Mutating a minibinder against an archaeal cupin domain-containing protein

Target sequence: MGFKAVPYTDVELENVTEEGAEGAKIRWLISKKDQATRFAMRYFEIAEGGHSPLHTHPWEHEVFVMKGKCKVVCDGEESVLTEGGVIFVPENTKHNFQNIGEGELHFICVVPMMD

Starting binder sequence: GVEERKALLRRKMYRYKRMLEALIAEGGTYAGYFEKAYEEHFVKAPEVDDMSLEELEEHSGILRDLFNDDMPLII

Predicted structure:
């Protein structure tokens, strides 16, 4: 059934297995498993010193930093954000998210789904 | 109508083709998986412009599901 209202901590934390990721874990907050059709909302937990892969893909990211200190690289441009930081990564840009703080980096990441 | 639906599905197919090409060129963990999808849907299959409505529905549906299963895995 479609309606879902739970604390994010109730959603299982899983390992990220994508090559080039380091210390990354994910919660599938809202996804195809919930019968979402337009967006997948993911919650990432990046260990101290960890990062996402540095790569390009043909879809965008909408990101909200929940805690910690994130360095985002996008086509060679860098920005550092902490709690409350907002990041838009356009499709086909070379990017990653790096934990440059002490402790964990947490952020919400929304990606499109195909209709 | 049928022709409007076919036009919509052709646009989706060409978008999926470009997405696969980009992901294959990028390489990485899933490149081989995307190469297999490209072969199945754009090499072994009829040309997109020549597909029937049924073929367009079938191929586009499979590719949509593939992306919706796999895109969220890519950070």
């Amino acid at each position: 059934m479609g309606f879902k209202a739970v604390p994010y901590t109730d959603v299982e934390l899983e390992n990220v297995t994508e090559e080039g990721a380091e210390g990354a874990k994910i919660r599938w907050l809202i996804s195809k498993k919930d019968q979402a059709t337009r967006f997948a909302m993911r919650y990432f937990e990046i260990a101290e010193g960890g990062h996402s892969p540095l790569h390009t893909h043909p879809w965008e990211h909408e990101v909200f930093v929940m805690k910690g200190k994130c360095k985002v690289v996008c086509d060679g441009e860098e920005s550092v954000l902490t709690e409350g930081g907002v990041i838009f990564v356009p499709e086909n840009t070379k990017h990653n998210f790096q934990n440059i703080g002490e402790g964990e980096l947490h952020f919400i990441c929304v990606v499109p789904m195909m209709d | 109508g049928v022709e409007e639906r076919k036009a919509l599905l052709r646009r989706k197919m060409y978008r999926y083709k470009r997405m696969l090409e980009a992901l294959i060129a990028e390489g990485g963990t899933y490149a081989g998986y995307f190469e297999k999808a490209y072969e199945e849907h754009f090499v072994k299959a009829p040309e997109v412009d020549d597909m029937s409505l049924e073929e367009l529905e079938e191929h586009s549906g499979i590719l949509r599901d593939l992306f919706n299963d796999d895109m969220p895995l890519i950070i």

All structures and binding effects described here are computed, not measured.

The first variant is R15K+E26D, and its predicted effect relative to the starting design is neutral. Both positions lie in binder helix 1. R15 rests against target M114, which lysine only grazes. The shorter acid at 26 exchanges contact with target H55 for packing and a backbone hydrogen bond at target T56. The changes may offset each other or may both matter little. The starting design remains the incumbent.

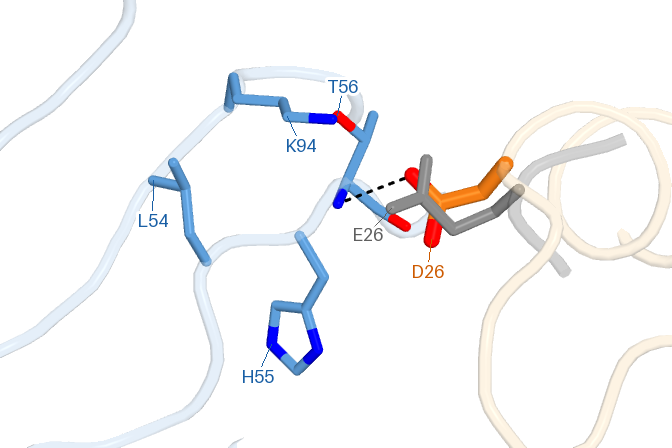
E26D beside target H55 and T56, with the old side chain in gray, the new one in orange and target residues in blue. Here and below, any dashes link polar atoms that lie close in one sampled model; the description keeps to bonds found in a majority of the models.

With Y16A+R64H, the modelled interaction gets weaker. In the incumbent, Y16 in helix 1 and R64 in helix 3 both lie against target M114, and R64 also reaches target D115. Shortening both could uncover the methionine, but the variant has no reliable pose in which to check this. Neither mutation is kept.

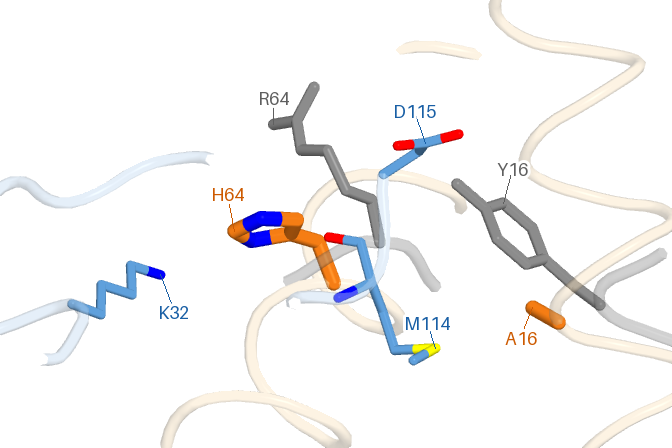
Y16A and R64H with target K32, M114 and D115.

E26D+D70K is predicted to be strongly beneficial. D26 now packs against target H55 and T56 and hydrogen bonds to both the backbone and side chain of T56, suggesting that a short carboxylate fits this loop well. Position 70, in helix 3, has no lasting target contact before or after, so its charge reversal might act through longer-range electrostatics or the binder's own conformation. Since E26D also appears in the earlier neutral pair, the gain cannot be assigned to it alone. Both mutations enter the new incumbent.

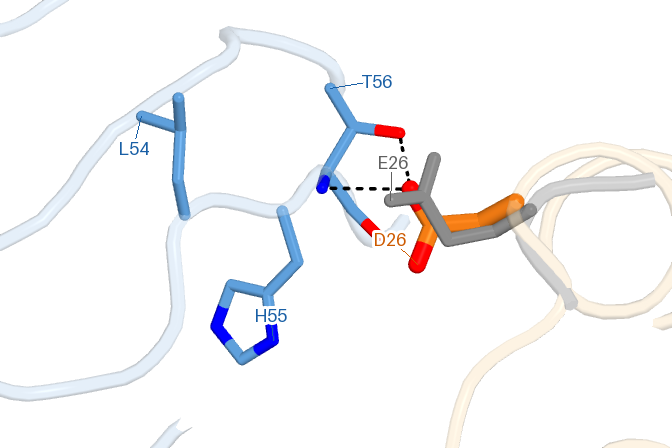
E26D next to target L54, H55 and T56.

For L23M+N68Y, the predicted effect is strongly negative. Methionine at 23, in helix 1, preserves leucine's contacts with target H57, P58 and W59. The visible change is in helix 3, where N68 packs against target M113 and M114 and hydrogen bonds to the M114 backbone. Tyrosine still touches M113, but leaves M114 for target K32 and the backbone of target A36. Losing the small amide's hold on M114 is a plausible cause, though it is not tested separately. The pair is discarded.

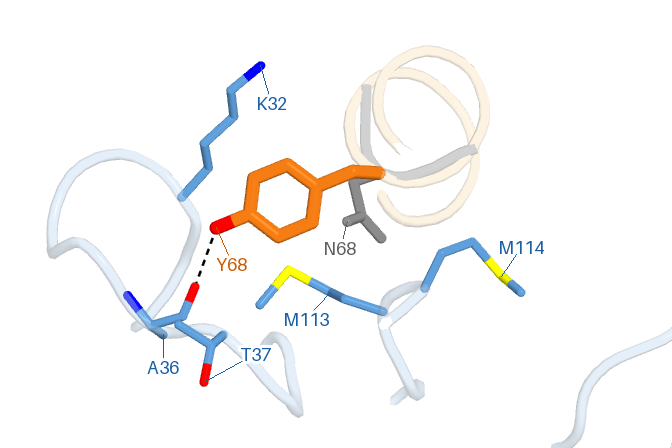
N68Y among target K32, A36, T37, M113 and M114.

M71D, a single mutation in helix 3, makes the modelled interaction much weaker. M71 sits against target W59, P112 and M114, a nonpolar patch where a carboxylate would be costly to bury. Aspartate makes no persistent contact, and neighbouring binder P72 loses its packing against target W28 and A40 and its backbone hydrogen bond to target R42. A few contacts form elsewhere but apparently do not compensate. M71 stays, and looks like a hydrophobic anchor for this segment.

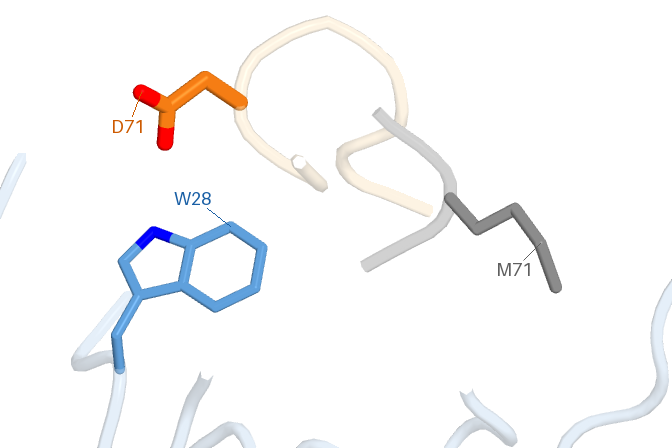
M71D near target W28, with the old binder laid onto the new pose.

D26V+F67W is predicted to be highly deleterious, and no dependable pose emerges. Valine cannot make the side-chain hydrogen bonds that D26 offers target T56, while tryptophan adds bulk where F67, in helix 3, meets target M114. Either could be responsible, and the incumbent stands.

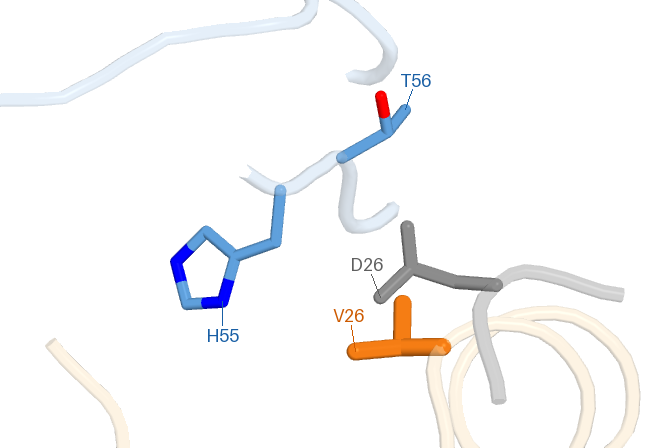
D26V beside target H55 and T56.

F67Y alone has a large negative predicted effect. Tyrosine touches target M114 just as phenylalanine does, and binder I74 even picks up a contact with target E18, so the contacts do not explain the loss. The added hydroxyl may be hard to accommodate in these nonpolar surroundings. The mutation is dropped.

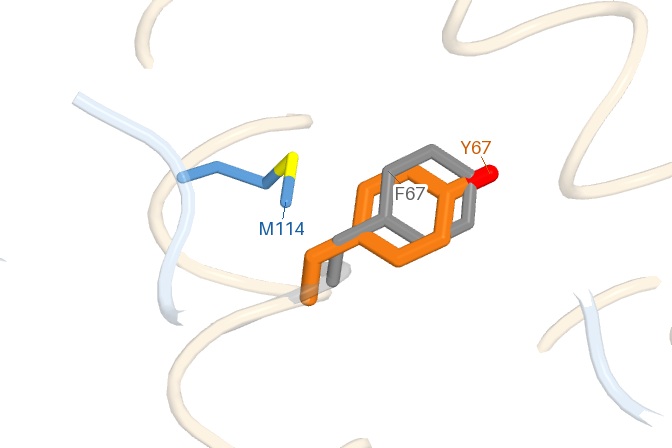
F67Y against target M114.

The modelled interaction also becomes far weaker with P72W. Near the end of helix 3, P72 fits against target strand residues W28 and A40 and makes a backbone hydrogen bond to target R42. Tryptophan retains W28 but gives up the other two, reaching target S31 and K32 instead. Each following binder residue loses something too: L73 its contact with W28, I74 its backbone bond to R42, and I75 its contact with target S52. The large ring seems to displace the binder's tail, and proline is retained.

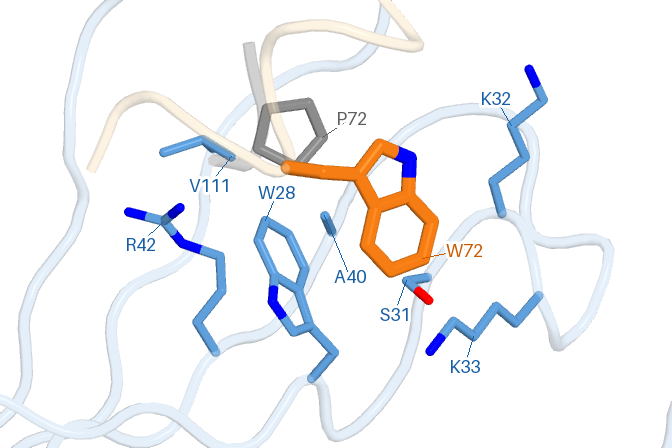
P72W with target W28, S31, K32, A40 and R42 among the surrounding residues.

L73K is predicted to be neutral. Both side chains lie against target W28 at the end of helix 3. Lysine's methylene groups can probably stand in for leucine on the indole while its charge remains in water. With no clear gain, the incumbent keeps L73.

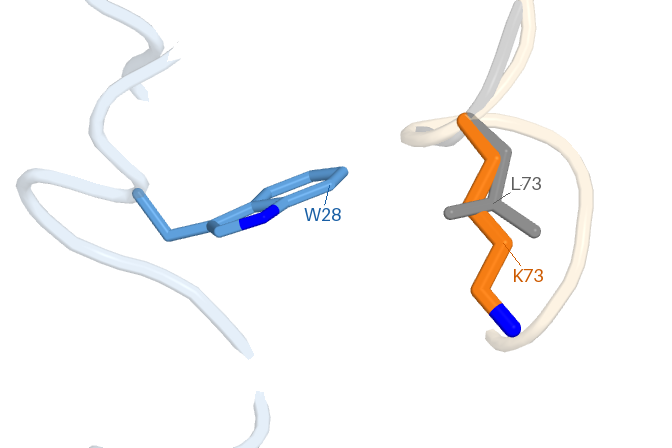
L73K beside target W28.

L23P+F67D gives a sharply negative predicted effect, with no trustworthy binding mode. Proline is likely to distort helix 1 where L23 meets target H57, P58 and W59, and aspartate places a charge where F67 covers target M114. Both are plausible liabilities, and neither is carried forward.

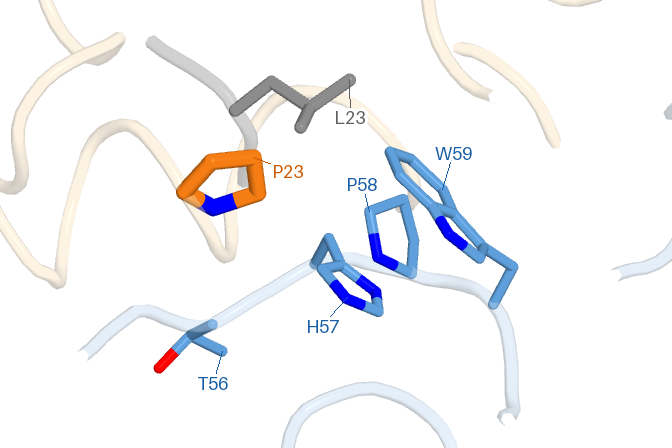
L23P at the target loop formed by T56, H57, P58 and W59.

With F67P+I75L, the modelled interaction is again much weaker and the pose is unresolved. The incumbent's terminal I75 nestles among target V16, F44, S52 and P53, with backbone hydrogen bonds to target E18 and H61. Leucine changes the shape offered to that pocket, but a proline within helix 3 could account for the loss by itself. The rejected pair therefore says little about leucine.

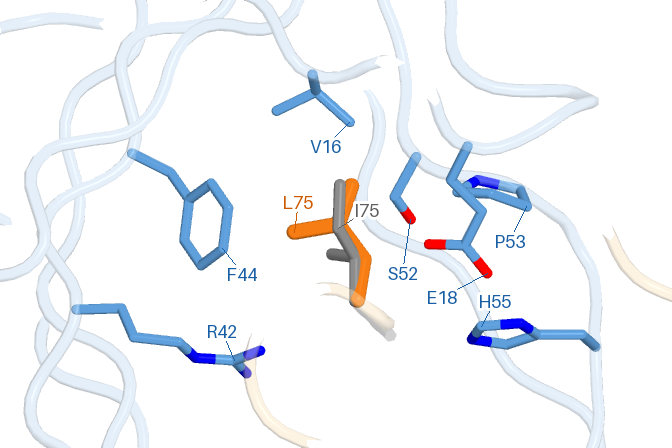
I75L with target V16, E18, F44, S52 and P53 among the nearby residues.

I74M, in the binder's C-terminal tail, is predicted to be beneficial. Isoleucine packs against target H57 and W59 and hydrogen bonds to target R42 through its backbone. Methionine keeps all of these and also reaches target E18 and H55, while binder A22 loses contact with target P58. The longer, unbranched side chain appears to fill this site more completely. This variant becomes the incumbent.

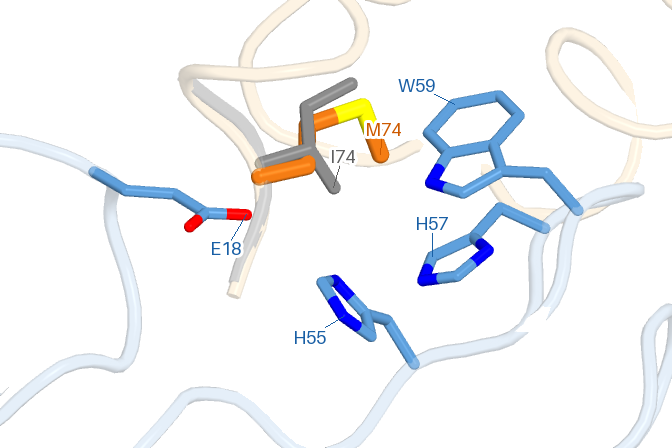
I74M among target E18, H55, H57 and W59.

The predicted effect of R64Q+M74I is negative. Returning to isoleucine gives up the contacts with target E18 and H55, consistent with the previous result. Glutamine at 64 still packs against target M114 and D115, but removes a positive charge near that acid, and binder K12 loses its salt bridge to D115. The reversion may be enough to explain the decline, leaving the cost of R64Q uncertain. R64 and M74 both stay.

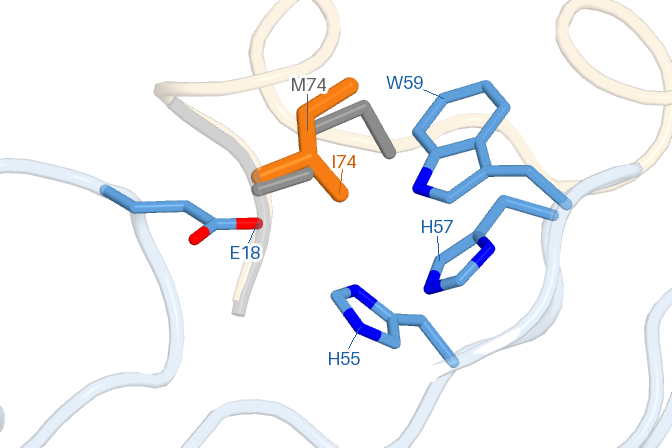
M74I with target E18, H55, H57 and W59.

L23F+N68L is predicted to be strongly deleterious. Phenylalanine asks for more room against target H57, P58 and W59, and leucine lacks the amide that links N68 to the target M114 backbone. These are only possible causes, because the complex cannot be modelled with confidence. The incumbent is unchanged.

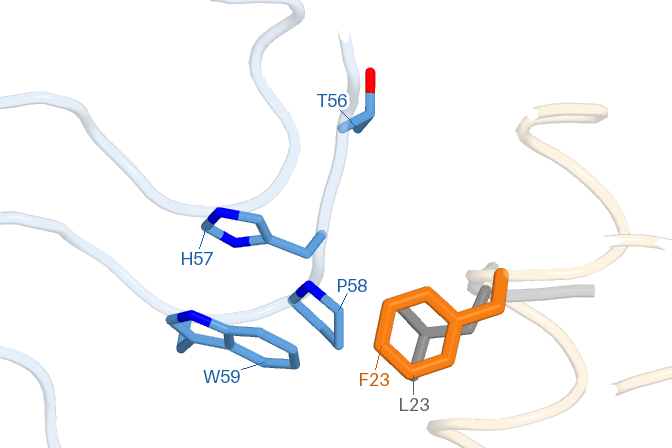
L23F near target T56, H57, P58 and W59.

M71A+P72E weakens the modelled interaction. Alanine still touches target W59 but no longer reaches target P112 or M114. Polar contacts multiply: both mutated positions make backbone hydrogen bonds to target R42, and E72 also bonds to target W28 and the K32 backbone, while packing against target A40 and M113. These additions apparently fail to repay the loss of methionine's packing and proline's rigidity, and the pair is set aside.

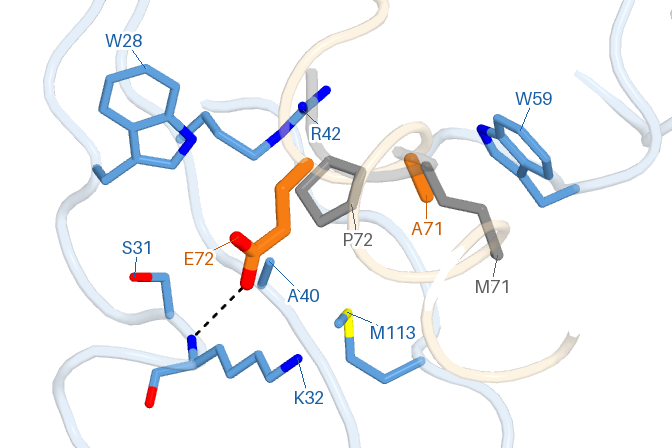
M71A and P72E with target W28, K32, A40, R42, W59 and M113.

For A22G+L23F, the predicted effect is large and negative. A22 only brushes target N92, so glycine removes little contact, though it may loosen helix 1. F23 keeps leucine's partners, target H57, P58 and W59, yet binder D26 loses its packing against target H55 and T56 and its bond to the T56 backbone. A bulkier residue or a more flexible helix could shift D26 away from that loop. Neither mutation is adopted.

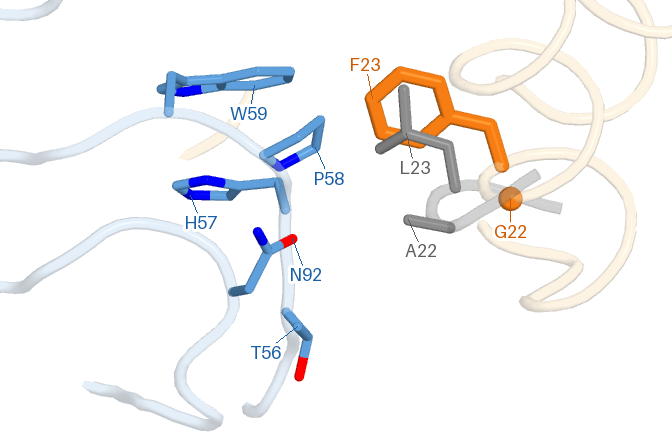
A22G and L23F with target T56, H57, P58, W59 and N92.

With T29S+F67M, the modelled interaction gets stronger. In the loop after helix 1, serine preserves threonine's packing against target E18 and its hydrogen bond to the target E19 backbone, and adds a hydrogen bond to E18. M67 takes over phenylalanine's contact with target M114, offering a flexible side chain that is still nonpolar. Binder D26 no longer touches target H55. The new bond and an easier fit at 67 may each contribute, and both mutations pass into the new incumbent.

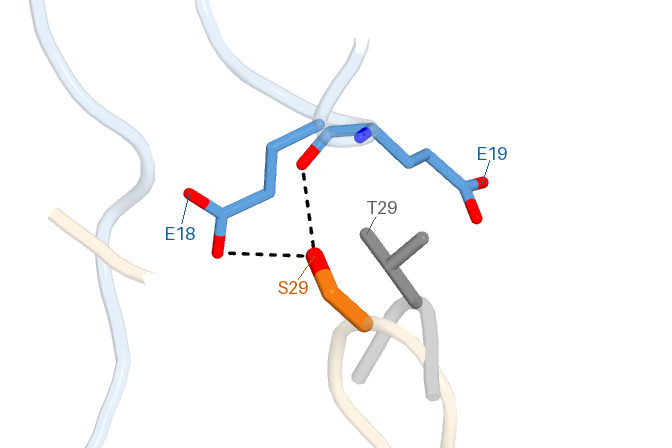
T29S beside target E18 and E19.

R15K on its own has a neutral predicted effect. Here lysine packs against target M114 as arginine does, suggesting that the aliphatic stem matters more than the type of charged tip. The incumbent retains R15.

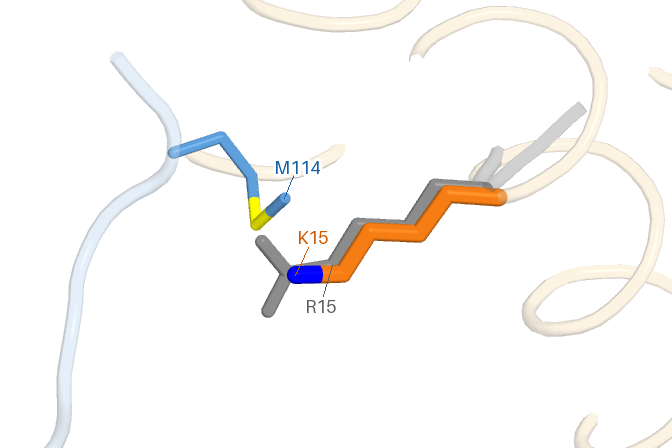
R15K against target M114.

M67I+P72L makes the modelled interaction far weaker. I67 still meets target M114, but binder R15 and Y16 both lose contact with it, and Y16 instead bonds to the target D115 backbone. L72 keeps target W28 and the backbone bond to target R42, while trading target A40 for M113. Branching at 67 or extra bulk at 72 may disturb the packing around M114. The pair is not kept.

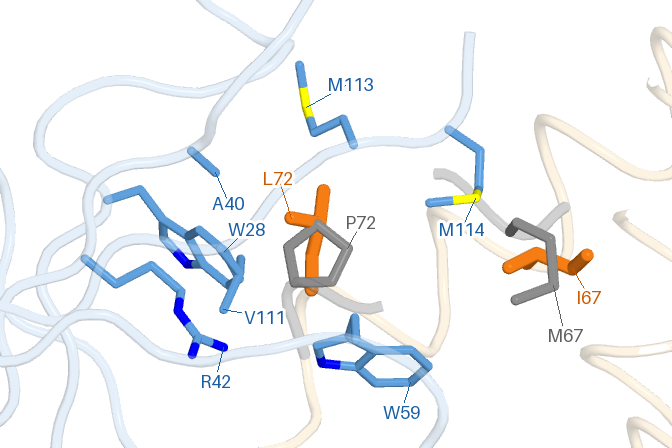
M67I and P72L with target W28, A40, R42, M113 and M114 among their neighbours.

The best design overall carries E26D+T29S+F67M+D70K+I74M. It has a confidently modelled interface and is predicted to bind far better than the starting design.

Final binder sequence: GVEERKALLRRKMYRYKRMLEALIADGGSYAGYFEKAYEEHFVKAPEVDDMSLEELEEHSGILRDLMNDKMPLMI

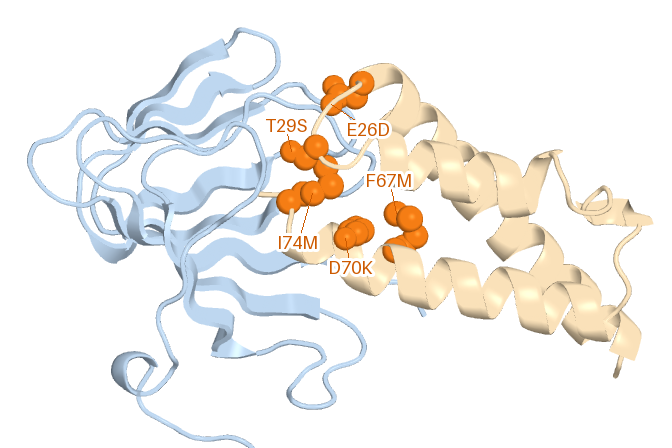
The final complex, with the target in pale blue, the binder in pale orange and side chains that differ from the start as orange spheres.

The predictions favor a binder that surrounds target M114 and covers target P58 and W59 with nonpolar packing, supplied here by binder R15, Y16, M19, L23, R64, M67 and M71. They favor a long hydrophobic side chain at 71, compact proline at 72 against target W28 and A40, and flexible methionine at 74 reaching target E18 and H55. Terminal I75 occupies the pocket by target V16, F44 and F97, although its alternatives are barely explored.

Around this packing, the favored designs place short polar side chains: D26 at target T56, S29 at target E18 and E19, and N68 at the target M114 backbone. Together with L23, M67 and K70, these preferences rest on paired mutations and are less certain individually. Positions 15 and 73 tolerate lysine. The clearest things to avoid are an acid at 71, tyrosine at 67 and tryptophan at 72, while paired results also argue against proline at 23 or 67, phenylalanine at 23 and loss of the amide at 68.